# Sixteen Questions About a Nanobody and a VapC Toxin

The target is a type II toxin-antitoxin system VapC family toxin from an Alphaproteobacteria bacterium.

Target sequence: MKILFDSHALFWFLYGDRRFSKRARAVIEADETISVASAVSVWEFANKFRLGKWPEANHIANFFLETMAEQGMEVLPISAPHAQRAGLIEGAHRDPFDRMLAAQSQIEQMPLVTADPAFKAFGIRTIW

Starting nanobody: EVQLLESGGGLVQPGGSLRLSCAASGRTSDILAMAWFRQAPGKERELVSEILRRGRKNYADSVKGRFTISRDNSKNTLYLQMNSLKPEDTAVYYCNALIQEDDRTKVYWGQGTLVTVSS

This is the structural model for those sequences.
Amino acid sequence: MKILFDSHALFWFLYGDRRFSKRARAVIEADETISVASAVSVWEFANKFRLGKWPEANHIANFFLETMAEQGMEVLPISAPHAQRAGLIEGAHRDPFDRMLAAQSQIEQMPLVTADPAFKAFGIRTIW
Amino acid sequence: EVQLLESGGGLVQPGGSLRLSCAASGRTSDILAMAWFRQAPGKERELVSEILRRGRKNYADSVKGRFTISRDNSKNTLYLQMNSLKPEDTAVYYCNALIQEDDRTKVYWGQGTLVTVSS
Repeated sequence: MKILFDSHALFWFLYGDRRFSKRARAVIEADETISVASAVSVWEFANKFRLGKWPEANHIANFFLETMAEQGMEVLPISAPHAQRAGLIEGAHRDPFDRMLAAQSQIEQMPLVTADPAFKAFGIRTIW
Repeated sequence: EVQLLESGGGLVQPGGSLRLSCAASGRTSDILAMAWFRQAPGKERELVSEILRRGRKNYADSVKGRFTISRDNSKNTLYLQMNSLKPEDTAVYYCNALIQEDDRTKVYWGQGTLVTVSS
């Protein structure tokens, strides 16, 4: 089973933040689970750091690919179909990074690891 | 709260070595990561290296193979061993820590230590 991380959940998981769900960690550590990180997450880390909205994200923005390789995580690129759906998805007033993650979760049929209940409005499966 | 104090900077010839230290004091049990940043004159501050609580290390491409980050958990002290130093390594080096405080991650900075690489 492949699972997709939202950006905050990914940060908490990688840095050992206590906010990361113990239930979600158990799912991730199962032998058959393949963890996937989106290219949109490194964009979100870098962008929100630059804007002063997420000062600690500078760390992972600089070392994203190395960290994914070390953790054995797949990196999902952004495709034109992903971008099209992200732009058109019903659920106005959502962060464009969240819209991309929801679109990728739908198209790739991967549950999203997220603590944010707002993702349920996109009709995707979430893990937390 | 955490306080960070750097030491070990100085003047060194090209090809030389220096070891930087950063002593962390205060509420240090919740440090998620520590890092070295540097800022050269007229340039933006850049991330040099980080070490996570569990020991994972990352390096900027410009310093890979020359710099080694390490941490002594018993002393809460971060180190940067800098070998094969080049004039472009001249900068103020800053210690940085990511600390979990309840439902937030907070960033702390040291005062910096100057490294000059010159003939």

Every structure and outcome below is computed by a structure prediction model, and none has been checked by experiment. Residues are numbered sequentially along each chain as shown.

## 1. Asn58Leu

Asn58 lies in the nanobody's CDR2. Is binding to the target diminished when this polar residue becomes leucine?

Prediction: Yes, strongly diminished, so the starting design remains the best design so far.

In the starting design, Asn58 packs against the target's Phe63. With Leu58, the model finds no placement of the binder that it trusts, so there are no new contacts to read. Leucine is greasy and lacks asparagine's amide. One inference is that this spot needs a polar group, even with a phenylalanine beside it.

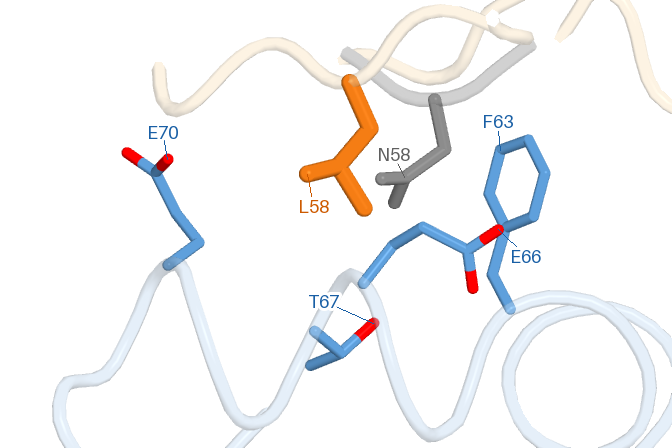
Asn58Leu close-up, with the old side chain in gray, the new one in orange, and target residues Phe63, Glu66, Thr67 and Glu70 in blue. Only one of the repeated predictions is pictured each time, with dashes for its possible hydrogen bonds; the discussion ignores those that don't recur across predictions.

## 2. Gln100Tyr

Now move to CDR3, where Gln100 is exchanged for tyrosine. Does this substitution improve binding to the target?

Prediction: No, it makes binding much worse, and the starting design is kept.

Gln100 has several partners in the target's loop. It hydrogen-bonds to Asp17 and to the backbone of Arg18, and it packs on both residues. The tyrosine variant gives no reliable pose, so the fate of each contact is unknown. Tyrosine can also form hydrogen bonds, but it is bulkier and has no amide. It may simply be a poor replacement for a side chain with this many partners.

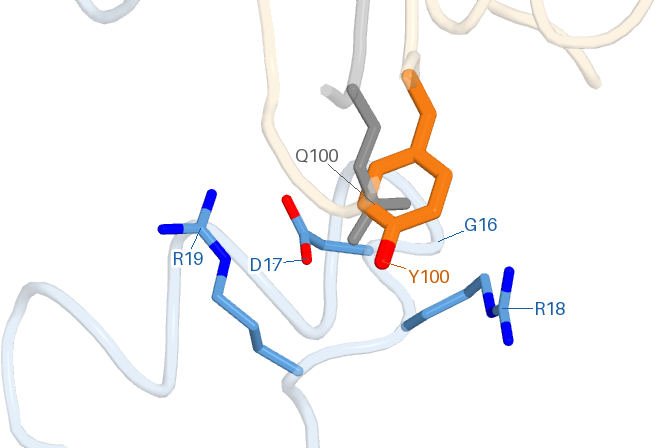
Gln100Tyr close-up, showing target residues Gly16, Asp17, Arg18 and Arg19.

## 3. Asn58Phe

Return to position 58 in CDR2, this time with an aromatic ring. After Asn58Phe, how well does this binder bind?

Prediction: Probably far less well than before, so asparagine stays in the best design so far.

Here the model does give contacts. Phe58 leaves Phe63 and packs on the target's His59, Thr67 and Glu70, while the binder's Arg56 gains packing on Gln71. The costs fall on the neighbors: Leu47 loses Asn62, Glu50 loses its packing on Phe63, and Asn96 loses its hydrogen bond to His59. A likely reading is that the large ring finds surface of its own only by disturbing the residues around it.

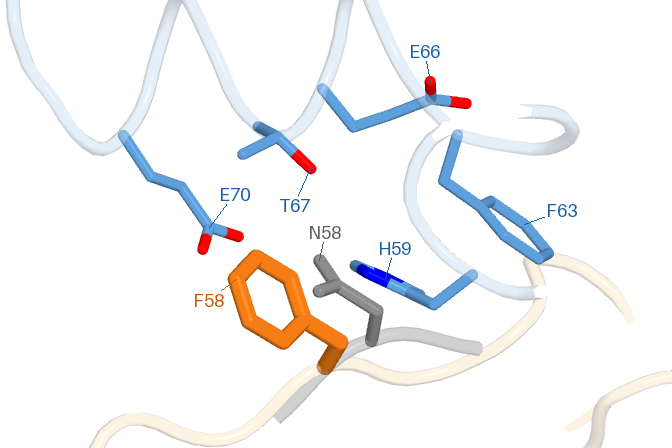
Asn58Phe close-up, showing target residues His59, Phe63, Glu66, Thr67 and Glu70.

## 4. Asn96Val

Asn96 sits in CDR3. Could replacing it with valine boost the avidity of the binder for the target?

Prediction: No, it likely reduces binding by a wide margin, and the starting design still leads.

Asn96 makes a hydrogen bond to the target's His59. Valine's side chain is a plain hydrocarbon and cannot make one. The model offers no dependable pose for the variant, so the rest of the interface cannot be compared. The lost hydrogen bond is the simplest inferred reason for the drop.

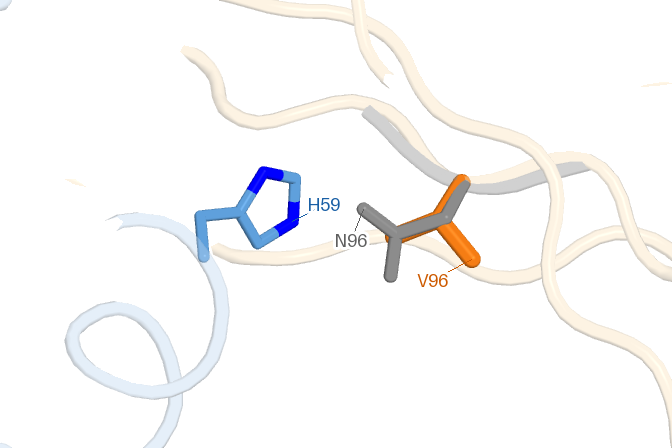
Asn96Val close-up, with the variant laid onto the earlier design's pose and target residue His59 shown.

## 5. Arg104Gln

Arg104, also in CDR3, gives up its positive charge and becomes glutamine. How would you rate this for affinity: positive, negative or null?

Prediction: Positive, most likely. Arg104Gln is carried forward in the new best design so far.

The listed contacts hardly explain it. Both the old arginine and the new glutamine only graze the target's Arg19, and nothing else changes. Charge offers a cautious inference: two arginines repel each other, and glutamine is neutral.

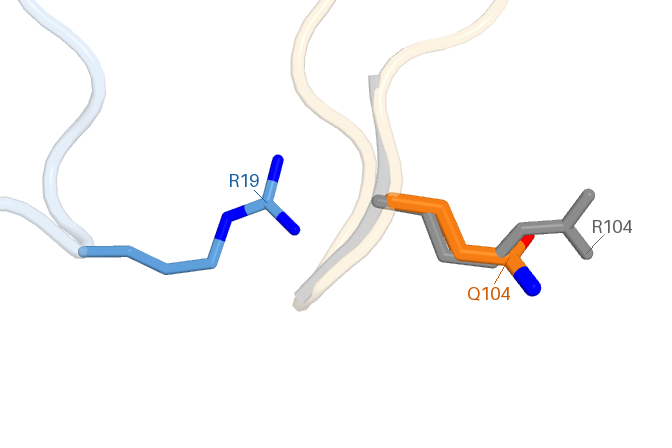
Arg104Gln close-up, showing target residue Arg19.

## 6. Leu52Met

Leu52 is a CDR2 residue. Is binding to the target diminished when it becomes methionine, another hydrophobic side chain of similar size?

Prediction: Yes, diminished, and the design carrying Gln104 is kept.

The contacts give little warning of this. Leucine packs on the target's Tyr15, and so does methionine. The binder's Phe37 even gains packing on His59. Methionine is more flexible than leucine, which might cost something, but the contacts themselves leave the result unexplained.

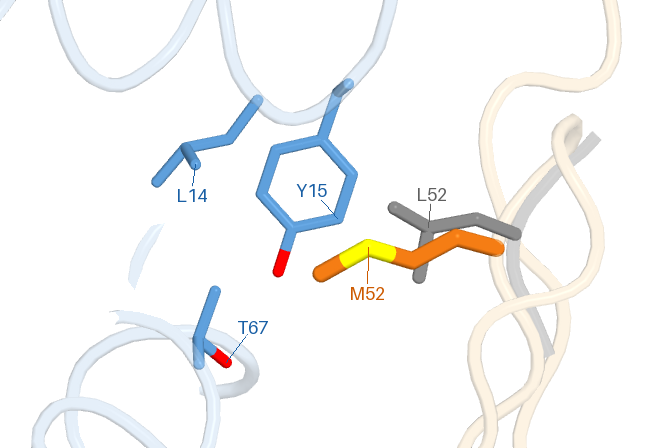
Leu52Met close-up, showing target residues Leu14, Tyr15 and Thr67.

## 7. Tyr59Phe

Tyr59, toward the end of CDR2, loses only its hydroxyl group on becoming phenylalanine. Does that improve binding to the target?

Prediction: No, it's roughly neutral, so the substitution is not carried forward.

Before and after, this residue makes only slight contact with the target's Phe63 and Glu66. Phe37 of the binder gains packing on His59, with no clear benefit. The inference is modest: the tyrosine's hydroxyl seems to do little for binding here, since the ring alone serves about as well.

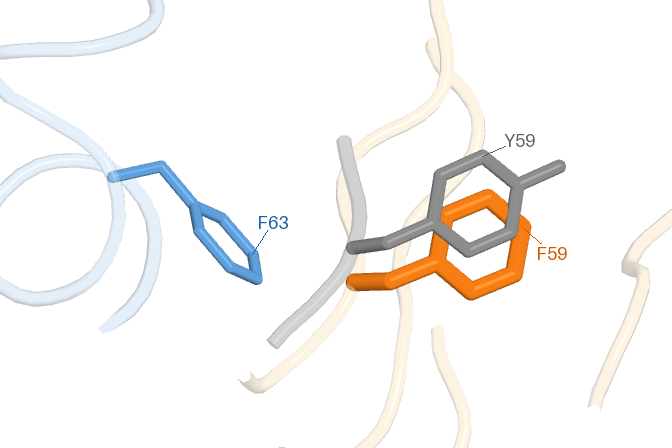
Tyr59Phe close-up, showing target residue Phe63.

## 8. Leu98Phe

In CDR3, Leu98 is replaced by the larger, aromatic phenylalanine. After this substitution, how well does the binder bind?

Prediction: Probably much less well than before, and leucine stays.

Leu98 packs on three target residues at once: Tyr15, Glu56 and His59. With phenylalanine, the model has no confident answer for how the two proteins meet. Both side chains are hydrophobic, so loss of greasiness cannot be the cause. Size is the likelier one, as a residue touching three neighbors may have little room to grow.

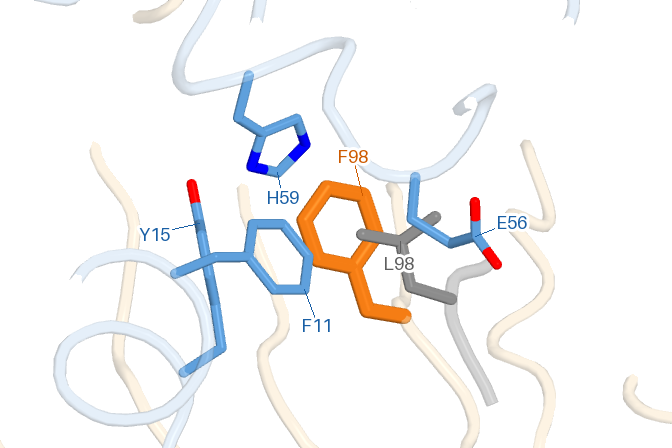
Leu98Phe close-up, showing target residues Phe11, Tyr15, Glu56 and His59.

## 9. Asp30Thr

Asp30 belongs to CDR1. Could swapping its negative charge for a neutral threonine boost the avidity of the binder for the target?

Prediction: No, it likely reduces binding severely, so aspartate is retained.

Asp30 forms a salt bridge with the target's Arg18. Threonine is polar but uncharged, so it cannot replace that pairing. The variant's pose is too uncertain to show what else changes. Losing the attraction between opposite charges is the natural inference.

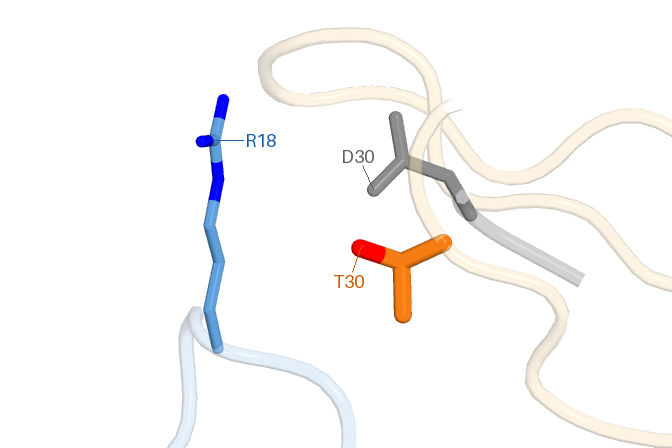
Asp30Thr close-up, showing target residue Arg18.

## 10. Arg56Phe

In CDR2, Arg56 becomes phenylalanine, trading a charged side chain for an aromatic one. How would you rate it for affinity: positive, negative or null?

Prediction: Positive, most likely. Phe56 joins Gln104 in the new best design so far.

Arg56 packs on the target's Glu70 and forms a salt bridge with it. Phe56 gives up the salt bridge but packs on both Thr67 and Glu70. Elsewhere, the binder's Leu32 gains packing on Tyr15 and Asn58 gains a hydrogen bond to Thr67, while Glu50 loses its hydrogen bond to Tyr15. The wider packing and the new neighboring contacts may together outweigh the lost charge pairing.

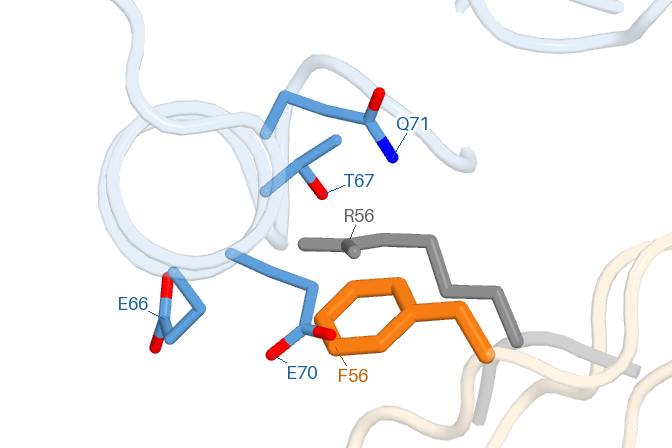
Arg56Phe close-up, showing target residues Glu66, Thr67, Glu70 and Gln71.

## 11. Ala33Gln

Ala33 is a very small residue in CDR1. Is binding to the target diminished when it becomes the longer, polar glutamine?

Prediction: Yes, greatly diminished, and alanine remains in the best design so far.

Ala33 packs on the target's Tyr15. For Gln33, the model cannot commit to a binding pose, so no replacement contacts can be named. Glutamine is both larger and more polar than alanine, and either property could spoil a snug contact with an aromatic ring. This single variant cannot separate the two.

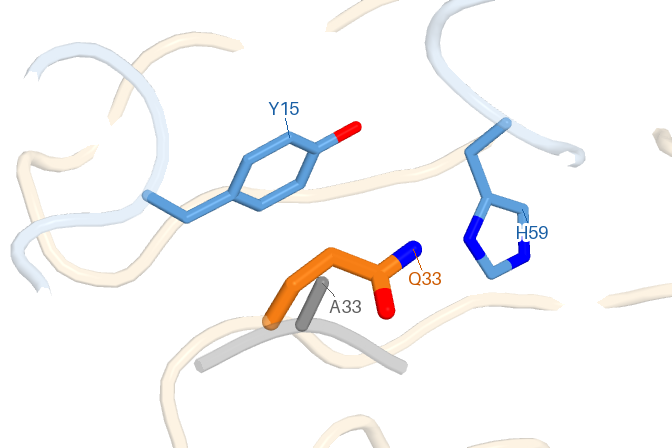
Ala33Gln close-up, showing target residues Tyr15 and His59.

## 12. Glu50Ile

Glu50, in CDR2, loses its charge and becomes the hydrophobic isoleucine. Does this improve binding to the target?

Prediction: No, it makes binding far worse, so glutamate is kept.

Glu50 hydrogen-bonds to the target's His59 and packs on His59 and Phe63. Ile50 preserves the packing on both but cannot make the hydrogen bond. Other binder residues also lose contacts: Leu47 with Asn62, Leu98 with His59, and Val107 with Pro55. The inference is that greasy packing alone does not make up for the missing polar group.

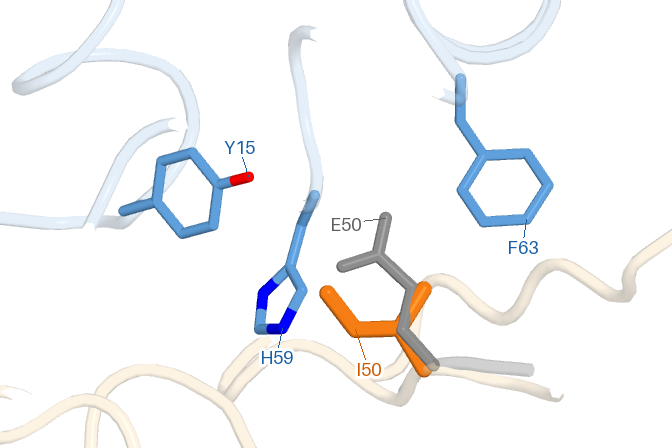
Glu50Ile close-up, showing target residues Tyr15, His59 and Phe63.

## 13. Asn58Leu, on the newer design

The first substitution returns, but its CDR2 neighbor is now Phe56 rather than arginine. After Asn58Leu, how well does this binder bind?

Prediction: Probably far less well than before, so Asn58 stays once more.

In the best design so far, Asn58 packs on the target's Phe63 and hydrogen-bonds to Thr67. Leu58 packs on Phe63 and Glu66, without the hydrogen bond. Phe56 shifts too, losing Thr67 and Glu70 and gaining Gln71. Glu50 gains a hydrogen bond to Tyr15, which is evidently not enough. As before, the likely problem is a hydrophobic side chain where a polar one is favored.

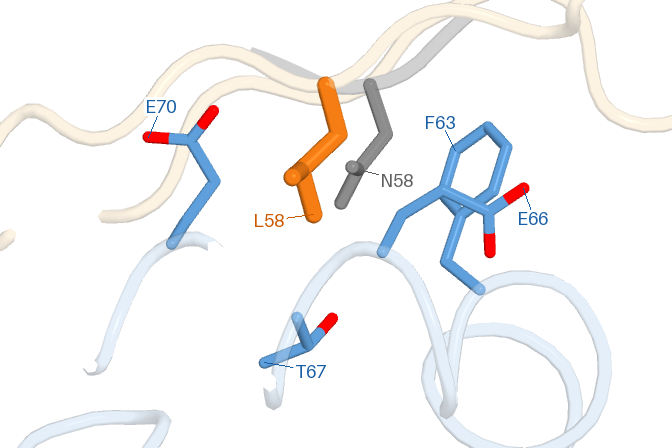
Asn58Leu close-up in the newer design, showing target residues Phe63, Glu66, Thr67 and Glu70.

## 14. Leu52Pro

Leu52 in CDR2 is tried again, now as proline, a compact and rigid residue. Could this boost the avidity of the binder for the target?

Prediction: No, binding likely stays level, and the substitution is not carried forward.

Proline still packs on the target's Tyr15, as leucine does. Around it, Glu50 gains a hydrogen bond to Tyr15, and Arg54 gains hydrogen bonds to Gln71 and to the backbone of Phe13. Leu32 loses its packing on Tyr15, while the binder's Asp61 is no longer close to the like-charged Glu66. Most of these changes look favorable, yet the prediction barely moves, and the contacts do not say why.

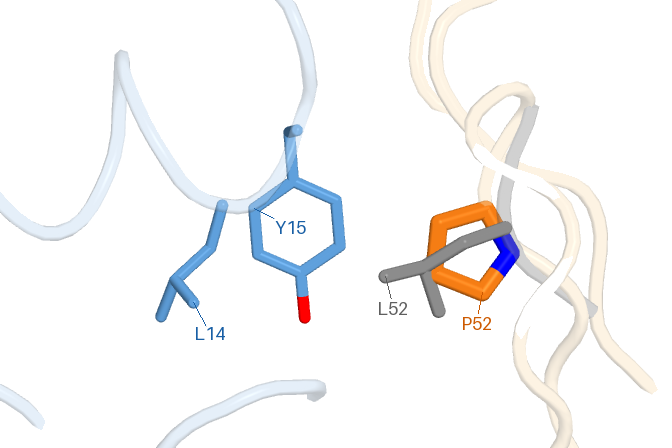
Leu52Pro close-up, showing target residues Leu14 and Tyr15.

## 15. Thr105Val

Thr105, in CDR3, exchanges its hydroxyl for a methyl group on becoming valine. How would you rate it for affinity: positive, negative or null?

Prediction: Positive, most likely. Val105 is carried forward with Gln104 and Phe56 in the new best design so far.

This one is a useful surprise. Thr105 hydrogen-bonds to the target's Asp17 and Arg19 and packs on Glu56. Valine keeps only the packing, so a count of contacts would point the other way. Perhaps those hydrogen bonds add little in the model, and a more hydrophobic side chain suits the spot, but that is a tentative inference.

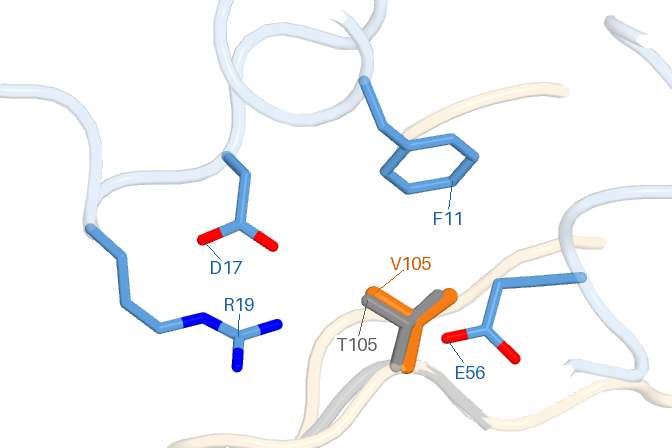
Thr105Val close-up, showing target residues Phe11, Asp17, Arg19 and Glu56.

## 16. Glu50Ile, on the newer design

With Val105 now in place, Glu50 in CDR2 again becomes isoleucine. Is binding to the target diminished?

Prediction: Yes, diminished, so the design with Glu50 remains the best.

Glu50 hydrogen-bonds to the target's His59 and packs on His59 and Phe63. Ile50 keeps only the packing on His59. Leu47 loses Asn62, Asn96 loses its hydrogen bond to His59, and Leu98 loses its packing there. The same inference holds as before: isoleucine cannot supply the polar contact that glutamate makes with His59.

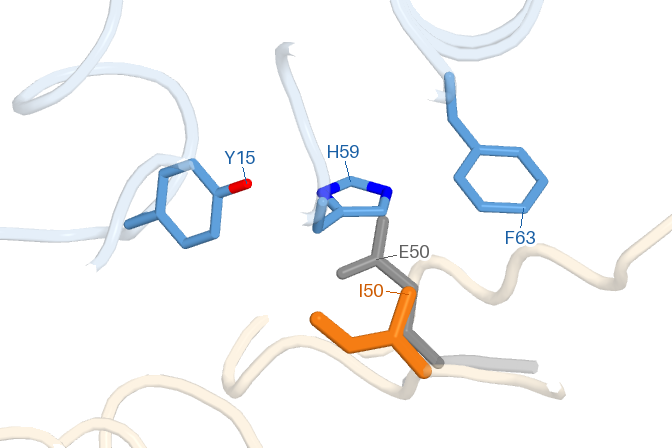
Glu50Ile close-up in the newer design, showing target residues Tyr15, His59 and Phe63.

## What this target wants from a binder

The overall best design carries Arg104Gln, Arg56Phe and Thr105Val, and its predicted binding is far better than the starting design's.

Final nanobody: EVQLLESGGGLVQPGGSLRLSCAASGRTSDILAMAWFRQAPGKERELVSEILRRGFKNYADSVKGRFTISRDNSKNTLYLQMNSLKPEDTAVYYCNALIQEDDQVKVYWGQGTLVTVSS

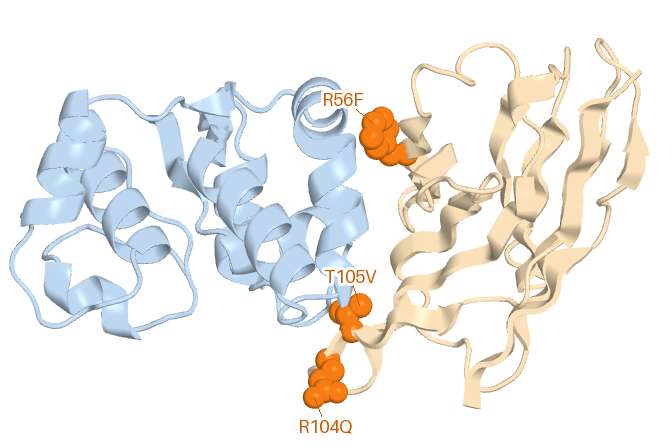
The whole final complex, with the target in pale blue, the binder in pale orange, and the side chains that differ from the start as orange spheres.

The predictions favor a mixed surface, with polar groups at some positions and hydrophobic ones at others. Against the target's loop, they favor a negative charge at position 30, facing Arg18, and glutamine at 100, which reaches Asp17 and Arg18. Threonine at 30 and tyrosine at 100 both fare far worse.

Around His59, they favor glutamate at 50 and asparagine at 96, each able to hydrogen-bond. Isoleucine at 50 loses in both designs tested, and valine at 96 loses heavily. Asparagine is also favored at 58, where leucine, tried twice, and phenylalanine all do much worse.

Hydrophobic contact matters too, but its size counts. Leucine at 98 is favored over phenylalanine, and small alanine at 33 over glutamine. Position 52 is less clear-cut: leucine and proline score alike in prediction, while methionine does worse. At 59, the hydroxyl appears dispensable.

Three positions reward change. Phenylalanine is favored over arginine at 56, neutral glutamine over arginine at 104, and valine over threonine at 105. Each was tested by itself against the best design of its moment, though only one replacement was tried at each.

What should a designer avoid? The predictions warn against greasy side chains at 50, 58 and 96, loss of charge at 30, and added bulk at 33 or 98. They also warn against judging by contacts alone, since valine at 105 gives up two hydrogen bonds and is still predicted to bind better.